A surface that mixes acidic, basic and nonpolar side chains poses a chemical problem for any binder. Covering its greasy parts also displaces water from the neighboring charges, which then need new partners. The site considered here, on YunG from Bacillales, was such a surface, made mostly of helices and loops. All the structures and binding outcomes below came from computational prediction, and none was measured.

The target sequence was: MYDQILNILTASWSRKTSTKWTEECPAKGQCGVTALVIQDVCGGDILKTKTGTSWHFYNRIDGEIYDFTSGQFSEPIVYQHIPSSRSEAFSDTNENQYGYLTRAFRKNMETEREKHL

The starting binder was an antibody Fv, the paired variable domains of a heavy and a light chain: VH: QVQLVQSGAEVKKPGSSVKVSCKASGGTMRFYQFSWVRQAPGQGLEYLGYITSYDGTTRYNQKFKGRVTITADKSTSTAYMELSSLRSEDTAVYYCARVETDLKKLEWYTYWGQGTMVTVSS VL: DVVMTQSPLSLPVTLGQPASISCRSSQSLVDSNGNTYLYWFQQRPGQSPRRLIYKVSNRASGVPDRFSGSGSGTDFTLKISRVEAEDVGVYYCMQGTEFPLTFGQGTKLEIK

Predicted starting complex, target first:
Amino acid sequence: MYDQILNILTASWSRKTSTKWTEECPAKGQCGVTALVIQDVCGGDILKTKTGTSWHFYNRIDGEIYDFTSGQFSEPIVYQHIPSSRSEAFSDTNENQYGYLTRAFRKNMETEREKHL
Amino acid sequence: QVQLVQSGAEVKKPGSSVKVSCKASGGTMRFYQFSWVRQAPGQGLEYLGYITSYDGTTRYNQKFKGRVTITADKSTSTAYMELSSLRSEDTAVYYCARVETDLKKLEWYTYWGQGTMVTVSS
Amino acid sequence: DVVMTQSPLSLPVTLGQPASISCRSSQSLVDSNGNTYLYWFQQRPGQSPRRLIYKVSNRASGVPDRFSGSGSGTDFTLKISRVEAEDVGVYYCMQGTEFPLTFGQGTKLEIK
Repeated sequence: MYDQILNILTASWSRKTSTKWTEECPAKGQCGVTALVIQDVCGGDILKTKTGTSWHFYNRIDGEIYDFTSGQFSEPIVYQHIPSSRSEAFSDTNENQYGYLTRAFRKNMETEREKHL
Repeated sequence: QVQLVQSGAEVKKPGSSVKVSCKASGGTMRFYQFSWVRQAPGQGLEYLGYITSYDGTTRYNQKFKGRVTITADKSTSTAYMELSSLRSEDTAVYYCARVETDLKKLEWYTYWGQGTMVTVSS
Repeated sequence: DVVMTQSPLSLPVTLGQPASISCRSSQSLVDSNGNTYLYWFQQRPGQSPRRLIYKVSNRASGVPDRFSGSGSGTDFTLKISRVEAEDVGVYYCMQGTEFPLTFGQGTKLEIK
């Protein structure tokens, strides 16, 4: 479950969805934009936790916690599960990055679907 | 559960066109595609192409280049497959299949229509 | 296009005995993510196709556990541990890794 969504996300992340993207760490700087797109597709809530001096955004879907951008961290982080919002998560991204990830995720999801019958 | 009902059997002359409909009921998934597959009498299955629900993107098996057109009407939940320049070897049962995606479970559910016999004869 | 080759094409089986169907692809069905898009379908007489197995070895919902799939790369097998009368029909392998989706020729399973 988690791994399949992560595979689609990994194919969708680029420098157009975060200026910190690299091939070695494609999730870098992607947490706000990813939380928004995953909520669009899967529903649920956006949560946040403090990481150093900044907020880290992730998802709760049907009561289960998902952090698709945890791969950007070299060590496990502490999850506080603080309620957040689309407004707060959007402050971590912009319209161009969000629009690009939305389209890329949808395209790559359709590419996966065509392999099924 | 999703049910797919296809239009009735057709008899066509060579050189003409046929348009088969496939109406879905009961579907609640946002992301799905309609695929079309055919089966000549006593023969195997052959994939024609698909249309996606989201943006209407189509992709066709190149074997049918320029002869197949797949469309959909979201308001009636109906997909259509039109095959032009019919030949006798196009005589087959034509099936629609709707592939739905449940992203929360990462599962793909497929529902098949009952098939539509298209006979091409002079 | 990826060519899918089944054997045997005709498979008479005694009730209660096992059956095995082979499928070979003209190229590897493993994609860049390590997924293998190999499917098995059953078509009973006069019916639409029905998915039995997806991604090599996963049974579709409602499929009895007497059906199993195995294989890797280019060589795949469908097994029925104990054939029942309701298993009569034609069985197809299909690949989803490369567009267009392509099917094997079919294997007609009959009770002898």

Residues are numbered sequentially along each chain, not by an antibody convention. Each trial was made on the best design so far and compared with it.

In the first trial, light-chain K55R made predicted binding no different. The lysine, in CDR-L2, only grazed target Q4, E112 and H116, and the arginine grazed H116 alone. Some contacts elsewhere were lost, including a salt bridge from heavy-chain K104 to target D62. Exchanging one positive side chain for another appeared tolerable here, but the change was not kept.

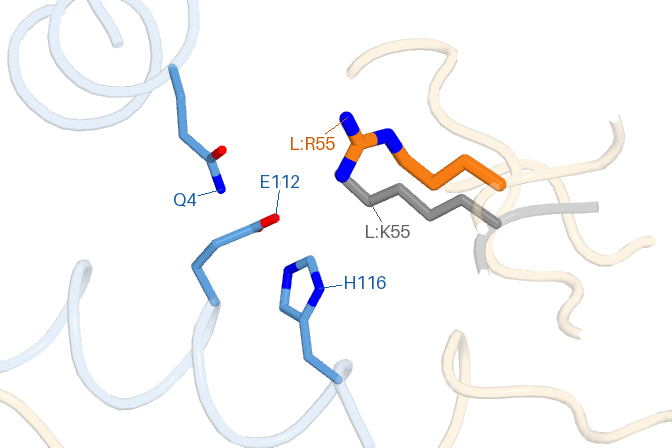
Light-chain K55R is shown with target Q4, E112 and H116, with the old side chain in gray, the new one in orange and the target residues in blue. Only one of the repeated predictions is pictured each time, with dashes for its possible hydrogen bonds; some don't hold up in repeat predictions, and the text doesn't count them.

Consider light-chain Y39R, which worsened predicted binding. In CDR-L1, the tyrosine had hydrogen-bonded to target H116 and to the backbone of target K115. The variant could not be placed reliably on the target, so its contacts were unknown. Arginine probably could not reproduce the geometry of a hydroxyl held on a rigid ring, and it brought positive charge toward a lysine.

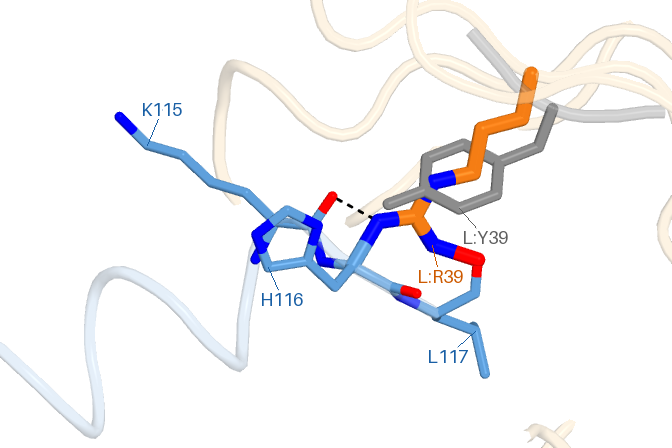
Light-chain Y39R is shown with target K115, H116 and L117.

Light-chain G96R rendered the binder less potent at binding the target in the prediction. This CDR-L3 glycine had made only glancing contact with target K115, and the variant had no dependable bound structure. A long, positive side chain where there had been none may have crowded the interface or repelled that lysine.

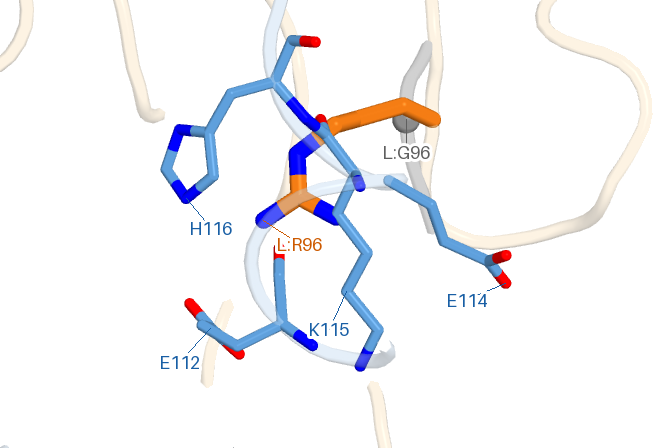
Light-chain G96R is laid onto the earlier design's pose beside target E112, E114, K115 and H116.

Within the heavy chain, the R59Y change decreased the computed affinity for the target. The arginine, in CDR-H2, had formed a salt bridge with target E114. Where the tyrosine would lie was uncertain, but a neutral ring cannot supply a countercharge, and losing the ion pair was the likely cost.

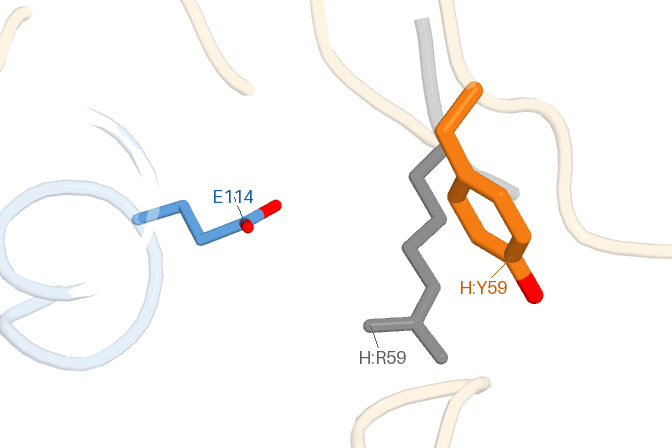
Heavy-chain R59Y is shown with target E114.

Heavy-chain Y32H together with light-chain Y37V was expected to weaken binding. Heavy-chain Y32, in CDR-H1, had merely brushed target R113. Light-chain Y37, in CDR-L1, had hydrogen-bonded to target E112 and rested against E112, K115 and H116. No reliable complex emerged for the variant. Valine lacks both the reach and the hydroxyl of tyrosine, although the trial could not assign the loss to either change.

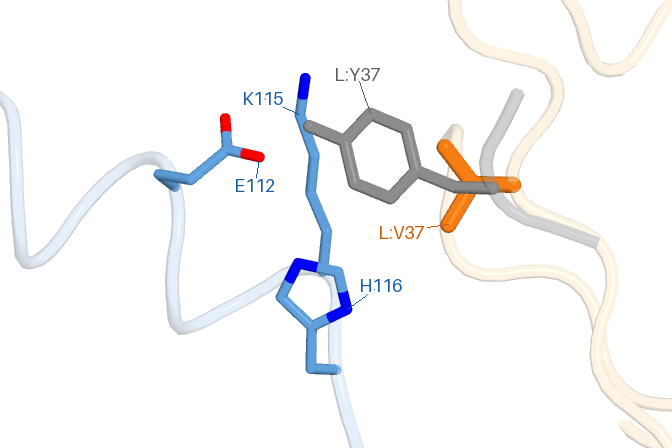
Light-chain Y37V is shown with target E112, K115 and H116.

At the same positions, heavy-chain Y32Q with light-chain Y37W made predicted binding weaker. The bound arrangement was again uncertain. Tryptophan preserved an aromatic face, but it was bulkier and had no hydroxyl to offer target E112. Both trials were consistent with a preference for tyrosine at light-chain position 37, though both also removed heavy-chain Y32.

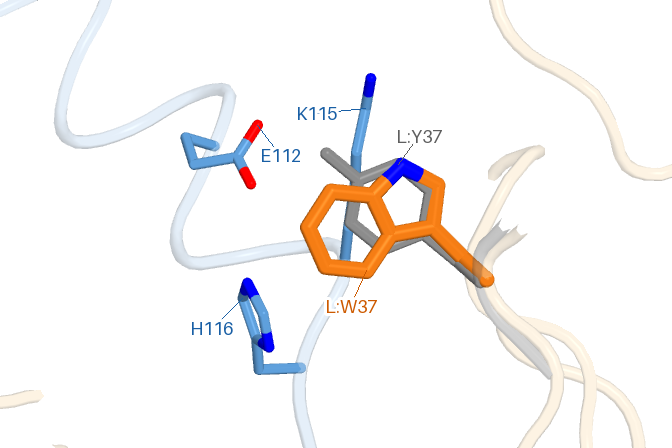
Light-chain Y37W is laid onto the earlier design's pose beside target E112, K115 and H116.

Consider heavy-chain W108S with light-chain K55S, a pair that worsened modelled binding. The CDR-H3 tryptophan had lain against target Q4, E112, R113 and H116, whereas the lysine had scarcely reached the target. The serines could not be located with confidence. Losing the broad indole surface was a plausible cause, but the tryptophan was never changed alone.

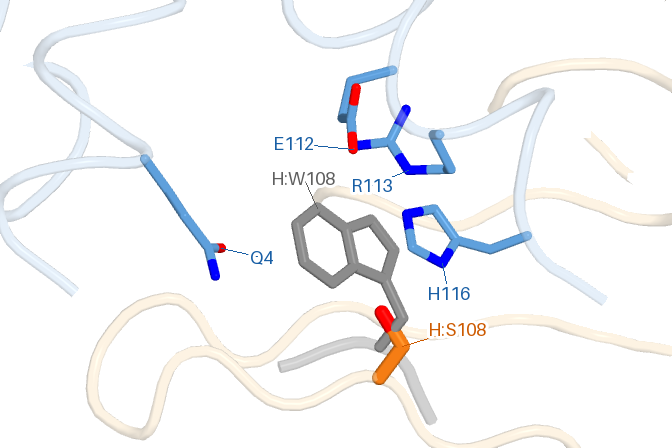
Heavy-chain W108S is laid onto the earlier design's pose beside target Q4, E112, R113 and H116.

Light-chain L101P rendered the antibody a less potent binder in the model. This CDR-L3 leucine had helped enclose target L117, the last residue of the target sequence. The variant gave no trustworthy binding geometry. Proline is shorter and restricts the backbone, so it may have opened or distorted the nonpolar pocket. The starting design remained the best design so far.

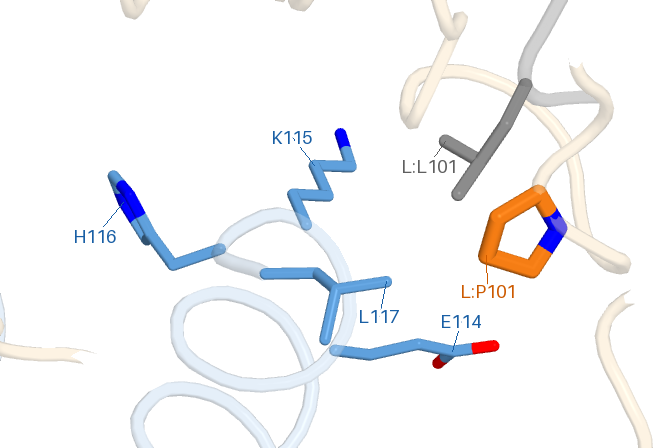
Light-chain L101P is shown with target E114, K115, H116 and L117.

Within the heavy chain, the T52E change increased the predicted affinity. The CDR-H2 threonine had packed against target E110. Glutamate kept that contact and added a salt bridge to target R113, while heavy-chain Q33 gained a hydrogen bond to the backbone of target E110. Both the new glutamate and heavy-chain D55 lay near the negative charge of E110, but the gains apparently outweighed this repulsion. The change was carried forward.

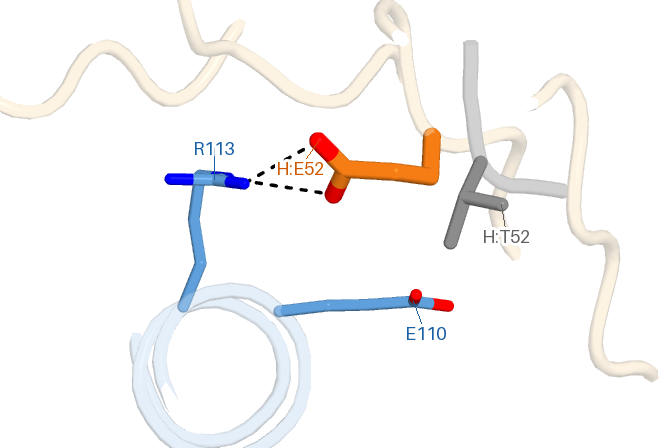
Heavy-chain T52E is shown with target E110 and R113.

Heavy-chain E52P was expected to weaken binding. Proline still touched target E110, but the salt bridge to target R113 disappeared, as did the hydrogen bond from heavy-chain Q33. Relief from the repulsion between acids seemed too small to repay these losses, and glutamate stayed.

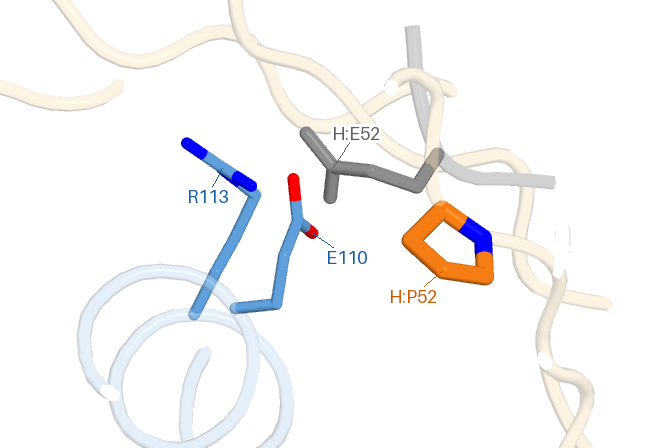
Heavy-chain E52P is shown with target E110 and R113.

Heavy-chain A97V made computed binding neither stronger nor weaker. At the base of CDR-H3, alanine had hardly reached target L117, and the larger valine packed against it. Heavy-chain framework residue W112, however, lost its own contact with L117, suggesting that the pocket had traded one contact for another. New hydrogen bonds from heavy-chain Q33 and Y50 brought no evident net benefit, and alanine was retained.

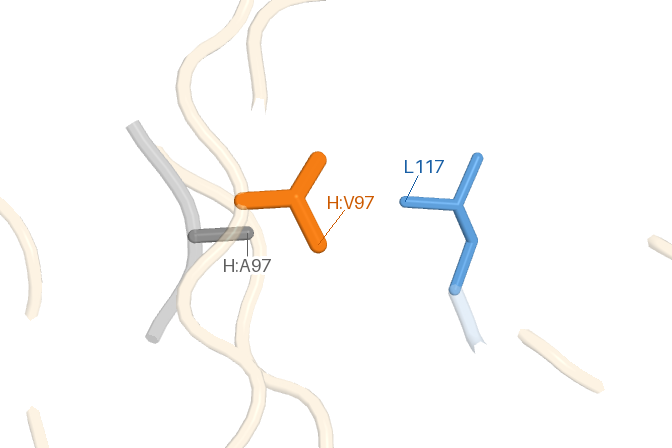
Heavy-chain A97V is shown with target L117.

Consider heavy-chain F31D and L106N, which together improved predicted binding. In CDR-H1, the phenylalanine had rested on target V41 and M109, and aspartate instead formed a salt bridge with target R106. In CDR-H3, the leucine had packed against target M1, D3 and Q4, while asparagine only skimmed M1 and Q4. Among other shifts, heavy-chain T57 gained a hydrogen bond to target E110 as heavy-chain Q33 lost its own. Polar side chains may have suited these partly polar surroundings better, but neither change could be credited separately. Both were carried forward.

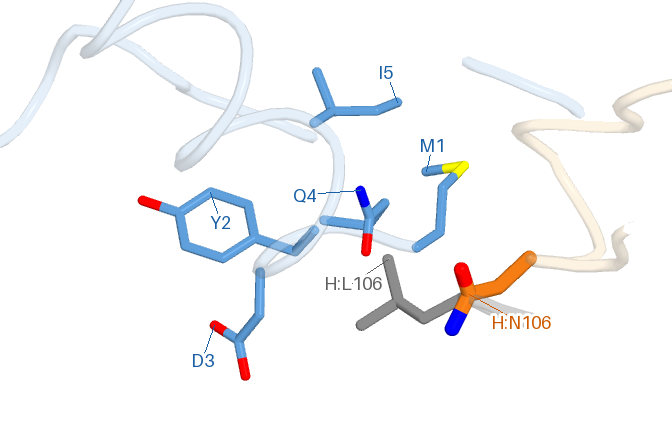
Heavy-chain L106N is shown with target M1, Y2, D3, Q4 and I5.

Heavy-chain E52H rendered the binder less potent in predicted binding. Histidine packed against target E110 and R113 and hydrogen-bonded to R113, replacing the glutamate's salt bridge. Heavy-chain D31 picked up a salt bridge to that arginine, while heavy-chain T57 lost its bond to target E110. Threonine, proline and histidine had all fared worse than glutamate, which suggested that target R113 was best met by a negative charge at this particular position.

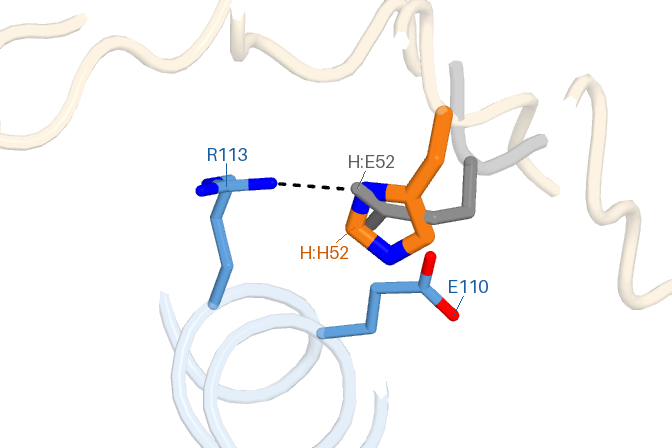
Heavy-chain E52H is shown with target E110 and R113.

Within the heavy chain, the T101L change greatly increased the modelled affinity. The CDR-H3 threonine had touched target M109 and hydrogen-bonded to target R113. Leucine gave up that bond but packed against target Q4, I5 and M109, probably covering a nonpolar patch that threonine was too small and polar to fill. The contacts of CDR-H1 also shifted: heavy-chain T28 gained a hydrogen bond to target D62, heavy-chain M29 met target V41, and heavy-chain R30 no longer lay near the like charge of target R106. The benefit may therefore have extended well beyond the leucine itself. The change was carried forward.

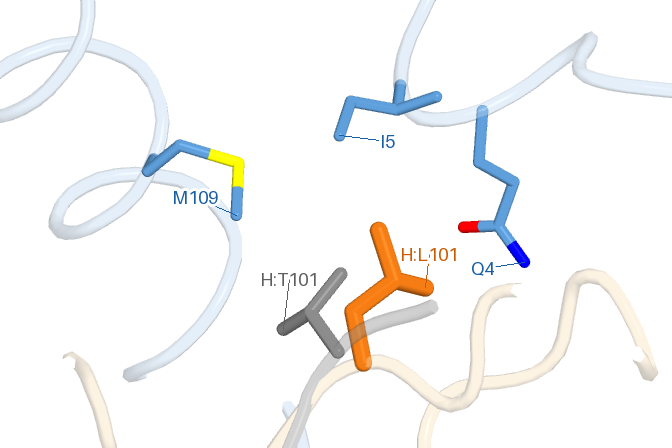
Heavy-chain T101L is shown with target Q4, I5 and M109, with the old binder laid onto the new pose.

Heavy-chain R30Q was expected to leave binding as it was. The arginine had packed against target D40, V41 and G43, and its backbone had hydrogen-bonded to the backbone of V41. Glutamine kept all of this except the contact with G43. A bond between backbones needs no particular side chain, which may explain the tolerance. Arginine was retained.

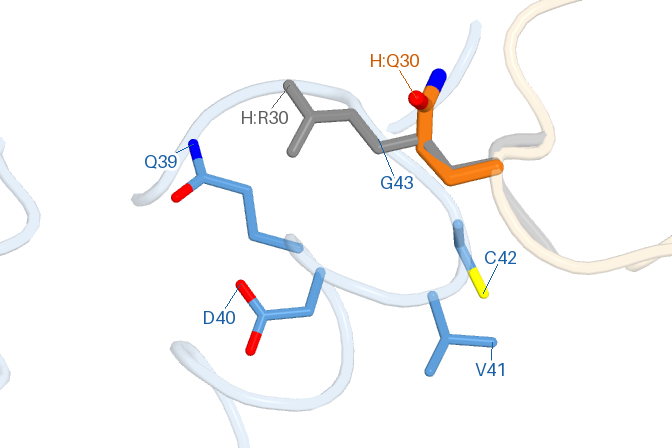
Heavy-chain R30Q is shown with target Q39, D40, V41, C42 and G43.

Heavy-chain M29S made predicted binding weaker. The CDR-H1 methionine had lain against target V41 and C42, whereas serine made no lasting contact. Heavy-chain T28 also lost its hold on target D62, and heavy-chain R30 its packing against target D40. The long nonpolar side chain seemed to anchor this stretch of the loop, and it stayed.

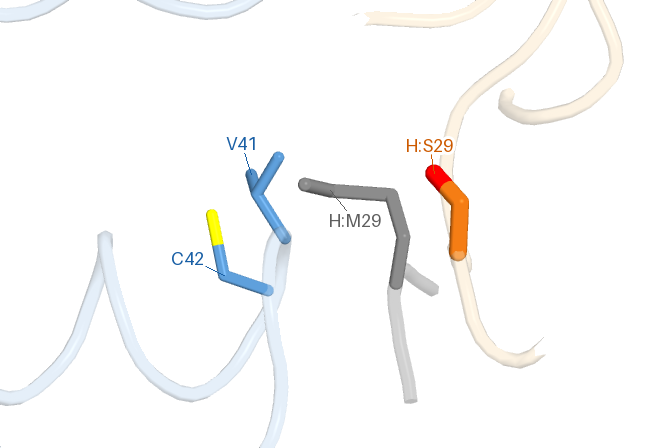
Heavy-chain M29S is shown with target V41 and C42.

Consider heavy-chain Y50W with light-chain G96D, a pair that greatly worsened computed binding. The CDR-H2 tyrosine had packed against and hydrogen-bonded to target E114, but tryptophan made these contacts with target H116 instead. Where glycine had just grazed target K115, aspartate packed against K115 and H116 and hydrogen-bonded to both the side chain and backbone of H116. Meanwhile, heavy-chain T28 lost its hydrogen bond to target D62, and heavy-chain M29 and R30 lost packing against target V41 and D40, respectively. The new contacts at the target's tail may have come at the expense of the wider fit, although the share of each change was unknown. Neither was kept.

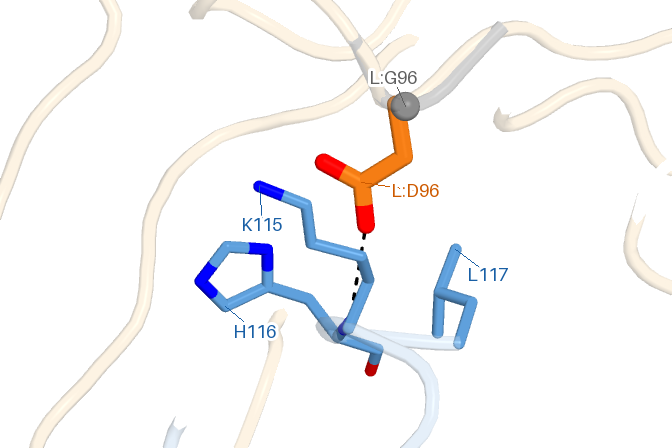
Light-chain G96D is shown with target K115, H116 and L117, with the old binder laid onto the new pose.

The best design overall carried heavy-chain F31D, T52E, T101L and L106N, with the light chain unchanged. It was predicted to bind far better than the starting design, and its interface was modelled with confidence.

Its sequence was: VH: QVQLVQSGAEVKKPGSSVKVSCKASGGTMRDYQFSWVRQAPGQGLEYLGYIESYDGTTRYNQKFKGRVTITADKSTSTAYMELSSLRSEDTAVYYCARVELDLKKNEWYTYWGQGTMVTVSS VL: DVVMTQSPLSLPVTLGQPASISCRSSQSLVDSNGNTYLYWFQQRPGQSPRRLIYKVSNRASGVPDRFSGSGSGTDFTLKISRVEAEDVGVYYCMQGTEFPLTFGQGTKLEIK

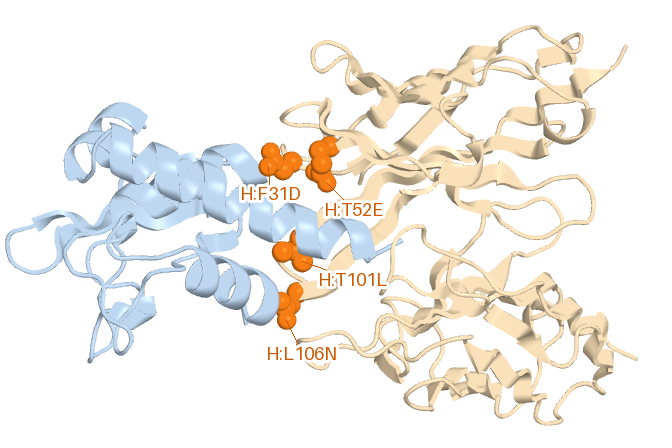
The whole final complex is shown with the target in pale blue, the binder in pale orange and the side chains that differ from the start as orange spheres.

Taken together, the predictions favored sizable nonpolar side chains at the target's greasy patches. Heavy-chain L101 covered target I5 and M109, heavy-chain M29 met target V41 and C42, and heavy-chain W108 spread across target M109, E112, R113 and H116. Target L117 sat in a pocket lined by heavy-chain V99, T110 and W112 and light-chain F41, M94 and L101.

Around these patches, they favored matched charges and well-placed tyrosines. Acidic heavy-chain E52 faced target R113, and basic heavy-chain R59 faced target E114. Heavy-chain D31 paired with target R106 and heavy-chain N106 bonded to the backbone of target Q4, though these changes were supported only as a pair. Light-chain Y39 hydrogen-bonded to target K115 and H116. Light-chain Y37 and heavy-chain Y50, also tested only in paired changes, did the same for target E112 and E114, respectively.

The predictions tolerated arginine at light-chain position 55, glutamine at heavy-chain position 30 and valine at heavy-chain position 97, without rewarding them. They argued against removing the charges at heavy-chain positions 52 and 59, shortening the nonpolar anchors, and placing arginine at light-chain positions 39 or 96 near target K115. They also disfavored gaining contacts at the target's tail while loosening the hold of CDR-H1.